# Mutating a minibinder against a prefoldin subunit

The target is a prefoldin subunit from Rhabditomorpha.

Target sequence: MADEELKKAFQDLQFKTNETRALIAQGEVAKKMNTQKQRMSELSAASISEVPNDHAVYRSVGRMFLLTTKDAEIERHNKEALEYKQKIEGFAKQKEYLQRGLEEAERNLREMVQARRA

Starting binder sequence: DFEEIFDLLMEAQRLVAELKINPDSPDAEETRKRAEKLMRKLQAMLSRNEGDEGASDDWTLFEVFAEEIQQQLDNL

Backbone model:
Amino acid sequence: MADEELKKAFQDLQFKTNETRALIAQGEVAKKMNTQKQRMSELSAASISEVPNDHAVYRSVGRMFLLTTKDAEIERHNKEALEYKQKIEGFAKQKEYLQRGLEEAERNLREMVQARRA
Amino acid sequence: DFEEIFDLLMEAQRLVAELKINPDSPDAEETRKRAEKLMRKLQAMLSRNEGDEGASDDWTLFEVFAEEIQQQLDNL
């Protein structure tokens, strides 16, 4: 006959597993999106770097174009790429945190089962 | 034996949860096959040890959860 406490712990672990997998899946989609954005920003900076220094550079802002400089646009795109990289690292850390939390919950349940057999 | 049964239950639960979240994943068929293989191994192990009355309370819990996981897998 199973202990009611152990049954609850198992049911709570099932819920946590489902919740953790869902959160990780959401984070993987966001990580993939930010990886693509990072690559686009890096490519933009590389593309602008090929422009001669004496050429005017315009930034699209909605329906308007703003005059800027080659160096300013390269720095803007590099800053964007860094921000996307930081978001990617944040998703990776969130995934690691969620996995460790699930592993701890599994370990706690294992210890409860072991203590009952000892 | 007890540790292996527990580890298999946890792994099967993780695979079923993945299938529930990403049923259209390119890896879904492989994940399903892995889960089915794990469940067959788990059920064989539970059947081998069924005769031990001293373990029947915890054993009954494992059987109940194995049946629940199998039901979820069958519904996917």

All structures and binding effects here are predictions rather than measurements, and they may be mistaken.

## 1. Positions 10, 13, 65 and 68

The first variant puts lysine in place of the binder's Met10, aspartate in place of Gln13, tyrosine in place of Phe65 and methionine in place of Glu68. Met10 touches target Phe10, Leu13 and Glu106, while Gln13 meets target Gln14 and hydrogen-bonds to Thr17 and the Leu13 backbone. Phe65 rests against target Phe10, and Glu68 grazes target Gln14.

Predicted affinity decreases, and the binder cannot be placed reliably. New charges beside a hydrophobic patch may be costly, but no single mutation can be blamed.

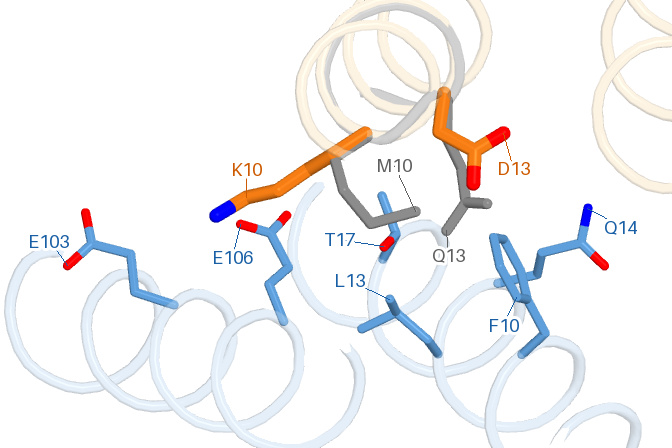
Aspartate in place of Gln13 and lysine in place of Met10, overlaid on the earlier pose, with old side chains gray, new ones orange, and target Phe10, Leu13, Gln14, Thr17, Glu103 and Glu106 blue. Here and below, any dashes link polar atoms that lie close in one sampled model; the description keeps to bonds found in a majority of the models.

## 2. Position 68

Serine in place of Glu68 shortens a side chain that only brushes target Gln14.

Predicted affinity decreases here too, leaving no dependable model of the complex. So faint a contact does not explain the loss.

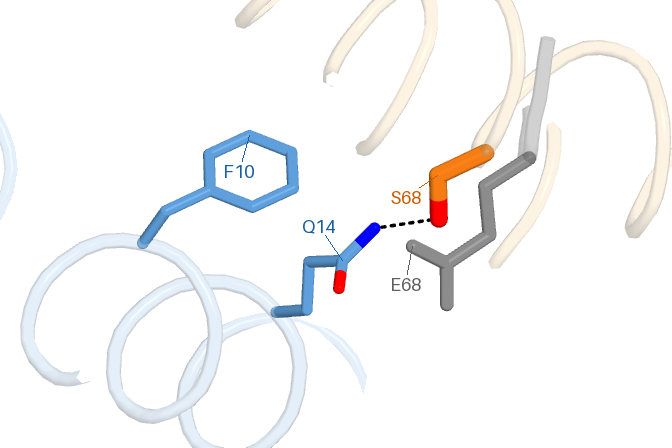
Serine in place of Glu68, with target Phe10 and Gln14.

## 3. Position 3

This variant has tyrosine in place of Glu3, which forms a salt bridge with target Arg110 and a hydrogen bond with target Gln114.

The result is a decrease in predicted affinity, and the binding arrangement becomes uncertain. A likely reason is that bulky, neutral tyrosine cannot balance the arginine's charge.

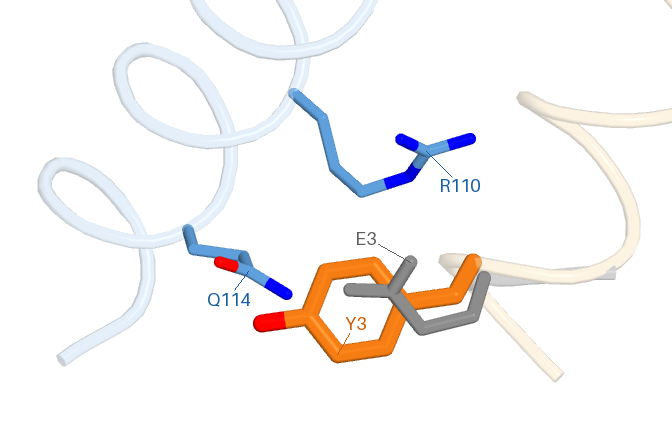
Tyrosine in place of Glu3, overlaid on the earlier pose beside target Arg110 and Gln114.

## 4. Position 57

Valine goes in place of Asp57, a third-helix residue hydrogen-bonded to the backbone of target Met1.

Predicted affinity is about unchanged, so the starting binder remains the best design so far. Valine touches target Arg116 instead, suggesting that the hydrogen bond is dispensable or that the new contact offsets it.

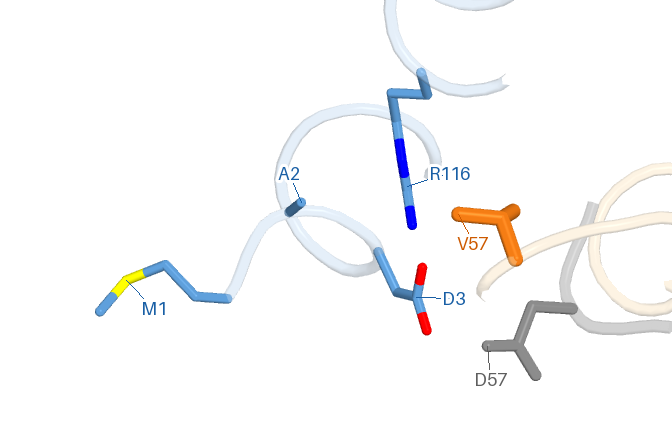
Valine in place of Asp57, with target Met1, Ala2, Asp3 and Arg116.

## 5. Positions 14, 17, 58 and 69

Here the binder has glutamine in place of Arg14, leucine in place of Ala17, glutamate in place of Asp58 and valine in place of Ile69. Arg14 forms a salt bridge with target Glu106, and Ala17 lies against target Asn18 and Arg21. Asp58 skims target Arg116 and Arg117, as Ile69 does target Gln14.

Together they decrease predicted affinity, and the new contacts cannot be trusted. Losing a charge pair or crowding position 17 could contribute, although the effects are not separable.

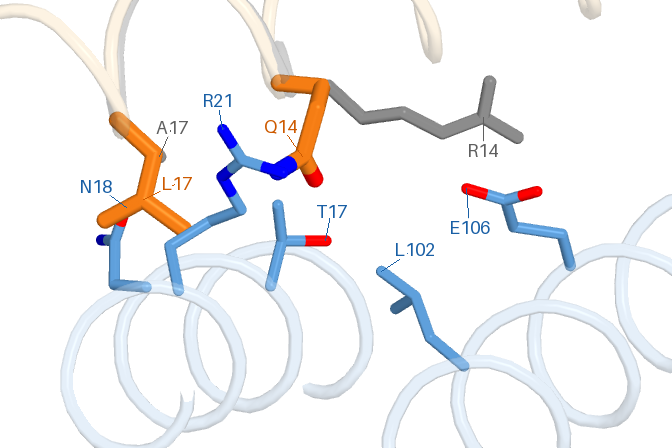
Leucine in place of Ala17 and glutamine in place of Arg14, overlaid on the earlier pose with target Thr17, Asn18, Arg21, Leu102 and Glu106.

## 6. Positions 2, 13, 62 and 65

The mutations are arginine in place of Phe2, asparagine in place of Gln13, lysine in place of Phe62 and leucine in place of Phe65. Phe2 and Phe62 both contact target Val113, with Phe2 also reaching target Arg117. Gln13 meets target Leu13, Gln14 and Thr17, and Phe65 meets target Phe10.

Predicted affinity decreases, with no clear placement for the binder. Removing three aromatic rings while adding positive charge near the target's arginines is a plausible combined cause.

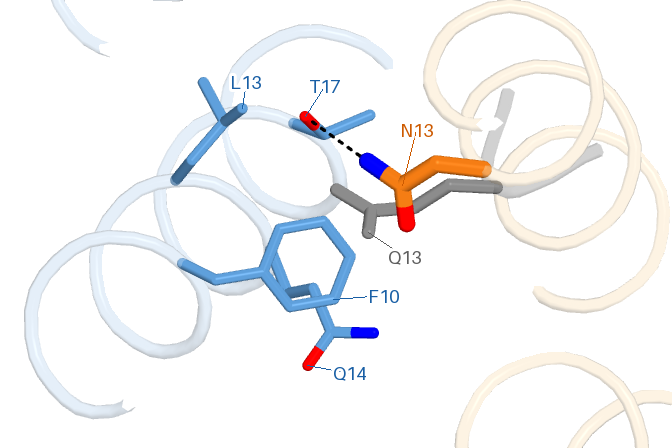
Asparagine in place of Gln13, with target Phe10, Leu13, Gln14 and Thr17.

## 7. Position 17

Histidine in place of Ala17 puts a ring where a methyl group sits against target Asn18 and Arg21.

This decreases predicted affinity and leaves the pose in doubt. Alanine lets helices approach closely, so histidine probably needs more room than is available. The earlier variant containing leucine here fits that reading.

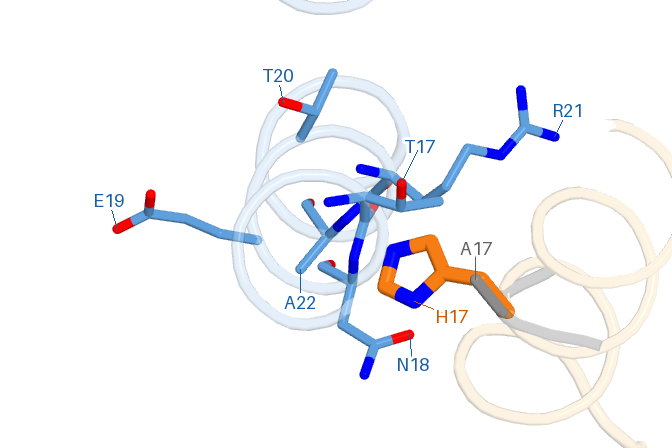
Histidine in place of Ala17, overlaid on the earlier pose with target Thr17 through Ala22.

## 8. Position 6

Next comes valine in place of Phe6, whose ring lies against target Leu109 and Arg110.

Predicted affinity holds roughly steady, and the mutation is not kept. Valine contacts target Leu109 and Val113. Binder Met10 trades target Phe10 for Leu109, while binder Leu9 picks up that phenylalanine and binder Glu3 settles against target Gln114. A smaller hydrophobic residue seems adequate when its neighbours adjust.

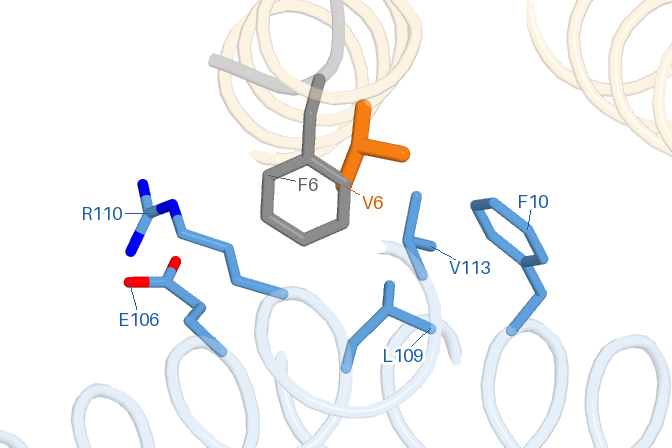
Valine in place of Phe6, with target Phe10, Glu106, Leu109, Arg110 and Val113.

## 9. Position 18

Aspartate in place of Glu18 keeps the negative charge on a side chain one carbon shorter. The glutamate makes only glancing contact with target Arg21.

Predicted affinity increases greatly, making this the best design so far. Asp18 forms a salt bridge with target Arg21, probably because the shorter, less flexible chain holds its carboxylate in a suitable spot. Binder Asp57 also comes against target Asp3, a pairing of like charges that is unlikely to help.

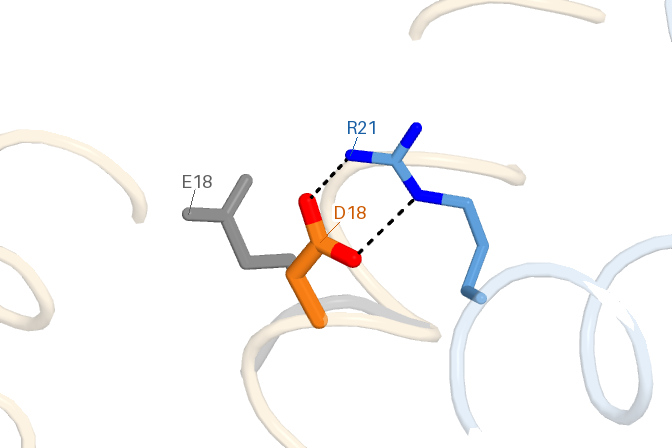
Aspartate in place of Glu18, with target Arg21.

## 10. Position 14

With Asp18 carried forward, threonine goes in place of Arg14, which touches target Leu102 and forms a salt bridge with target Glu106.

A decrease in predicted affinity follows, so arginine stays. Threonine contacts target Arg21 instead, and binder Gln13 loses its hydrogen bond to target Thr17. The short, neutral side chain presumably lacks the reach and charge to engage arginine's partners.

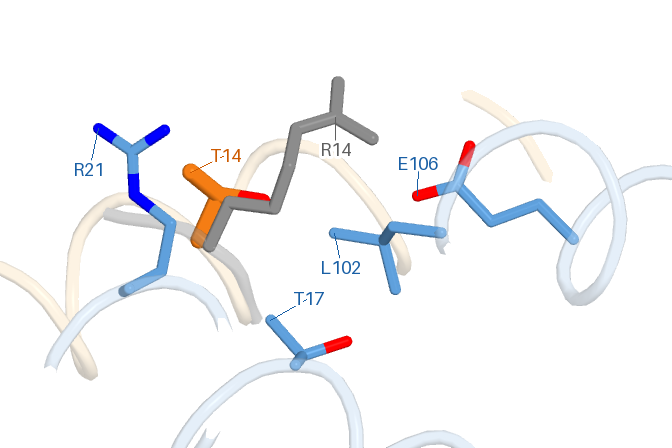
Threonine in place of Arg14, with target Thr17, Arg21, Leu102 and Glu106.

## 11. Position 3

Aspartate in place of Glu3 shortens the binder residue that pairs with target Arg110 and hydrogen-bonds to target Gln114.

Predicted affinity increases, and this variant becomes the best design so far. The salt bridge survives, but the hydrogen bond does not. Binder Gln13 and Ile69 gain contact with target Phe10, while binder Asp57 and Leu61 lose their packing against target Asp3 and Lys7, respectively. Set beside the tyrosine result, this suggests that charge matters more here than the hydrogen bond; the gain itself may come from the shifts elsewhere.

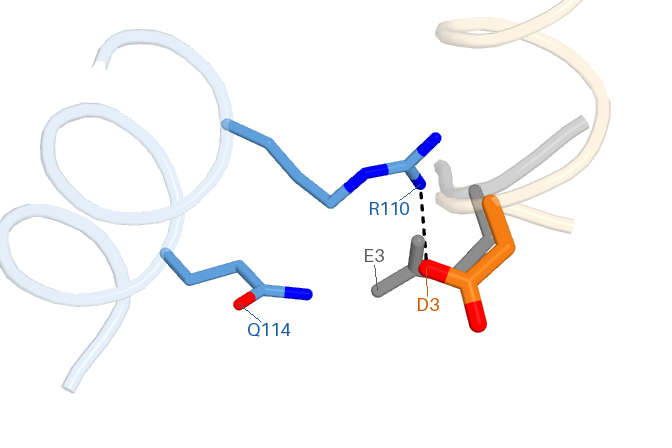
Aspartate in place of Glu3, with target Arg110 and Gln114.

## 12. Position 13

The binder, now carrying both new aspartates, receives serine in place of Gln13. The glutamine touches target Phe10, Gln14 and Thr17, hydrogen-bonding to the last.

There is little change in predicted affinity, and glutamine is retained. Serine scarcely reaches target Gln14 and Thr17, and binder Phe6 loses contact with target Glu106. Well connected as it looks, glutamine apparently offers little net advantage over serine.

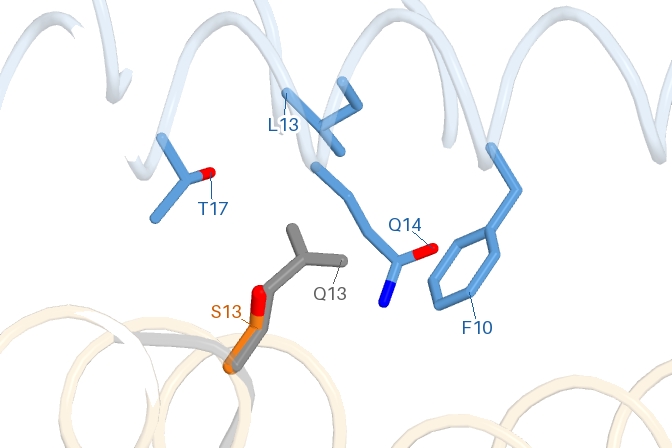
Serine in place of Gln13, with target Phe10, Leu13, Gln14 and Thr17.

## 13. Position 6

This variant has aspartate in place of Phe6, which now rests against target Glu106, Leu109 and Arg110.

Predicted affinity decreases sharply, and no reliable complex emerges. Since valine is tolerated in an earlier design, the trouble is probably less the missing ring than a charge placed against a leucine and near a glutamate.

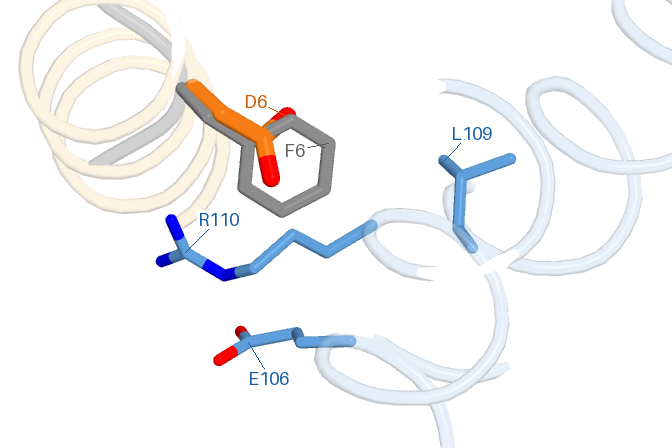
Aspartate in place of Phe6, overlaid on the earlier pose with target Glu106, Leu109 and Arg110.

## 14. Positions 21, 64, 71 and 72

The binder takes alanine in place of Ile21, serine in place of Val64, arginine in place of Gln71 and asparagine in place of Gln72. Ile21 contacts target Arg21 and Ala22. Val64 and Gln72 graze target Lys7 and Gln14, respectively, and Gln71 has no consistent target partner.

Predicted affinity increases, so all four mutations join the best design so far. Ala21 keeps only the contact with target Ala22, the other three positions remain peripheral, and binder Phe6 parts from target Glu106. Alanine might give target Arg21 more room for its salt bridge, but no variant isolates that effect.

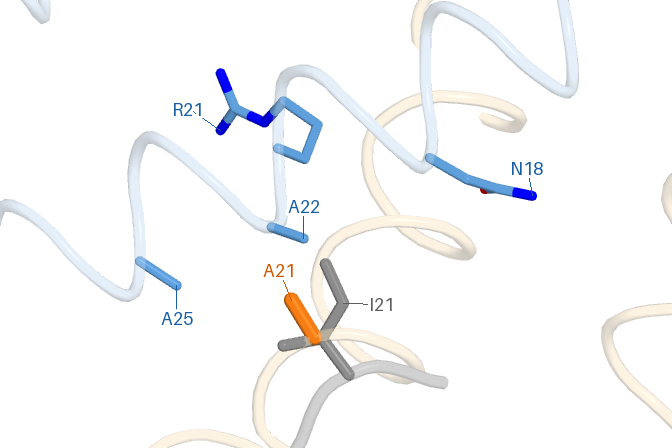
Alanine in place of Ile21, with target Asn18, Arg21, Ala22 and Ala25.

## 15. Positions 2, 18, 57 and 68

This variant combines methionine in place of Phe2, glutamine in place of Asp18, tyrosine in place of Asp57 and lysine in place of Glu68. Phe2 nestles among target Arg110, Val113, Gln114 and Arg117, and Asp18 pairs with target Arg21. Glu68 touches target Gln14, while Asp57 makes no lasting contact with the target.

The decrease in predicted affinity is large, and the binder's position is unresolved. Losing the Asp18 salt bridge is a reasonable suspect given variant 9, though the other mutations may share responsibility.

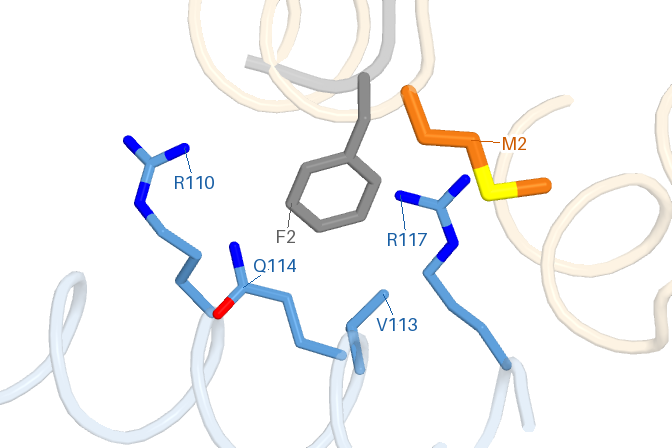
Methionine in place of Phe2, with target Arg110, Val113, Gln114 and Arg117.

## 16. Position 62

Tyrosine in place of Phe62 adds a hydroxyl to a ring that touches target Val113.

Predicted affinity stays about level, and phenylalanine remains. Tyrosine preserves the contact, which probably explains the tolerance. Binder Phe6 regains target Glu106 and binder Gln13 hydrogen-bonds to target Gln14, while binder Phe2 loses target Arg110 and Gln114.

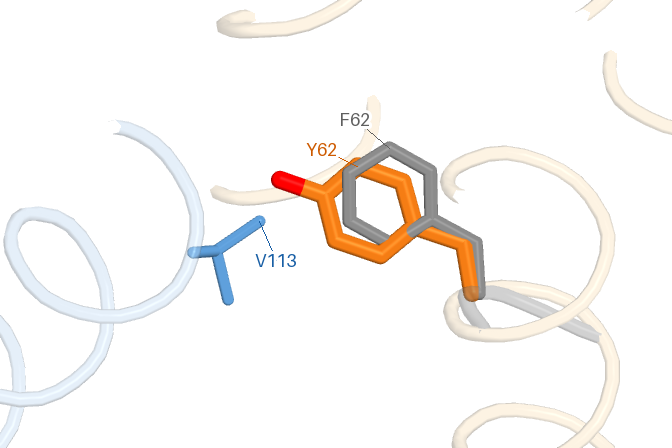
Tyrosine in place of Phe62, with target Val113.

## The resulting design

The overall best is variant 14, whose predicted affinity is far above that of the starting binder. It carries Asp3, Asp18, Ala21, Ser64, Arg71 and Asn72.

Final binder sequence: DFDEIFDLLMEAQRLVADLKANPDSPDAEETRKRAEKLMRKLQAMLSRNEGDEGASDDWTLFESFAEEIQRNLDNL

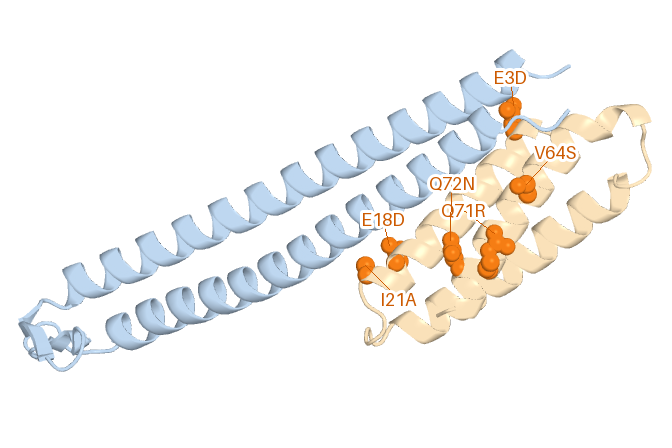
The whole final complex, with the target pale blue, the binder pale orange and side chains that differ from the start as orange spheres.

## What this target wants from a binder

The predictions favor complementary charges along the binder's first helix: Asp3 and Asp7 for target Arg110, Arg14 for target Glu106, and Asp18 for target Arg21. Length matters too, since aspartate outperforms glutamate at position 3 and especially at 18. On the third helix, Asp58 pairs with target Arg117, although neither it nor Asp7 is tested alone.

They also favor hydrophobic cover, with binder Phe2, Phe6, Leu61 and Phe62 around target Leu109 and Val113, and binder Met10, Phe65 and Ile69 around target Phe10 and Leu13. Valine at binder position 6 and tyrosine at 62 are tolerated, as is serine at the polar position 13. Alanine suits position 17 and, less certainly, 21.

The changes to avoid in the binder, according to the predictions, are a negative charge at 6, a bulky residue at 17, and loss of the charges at 3, 14 and probably 18. Serine at 68 is also disfavored, for reasons the contacts leave unclear.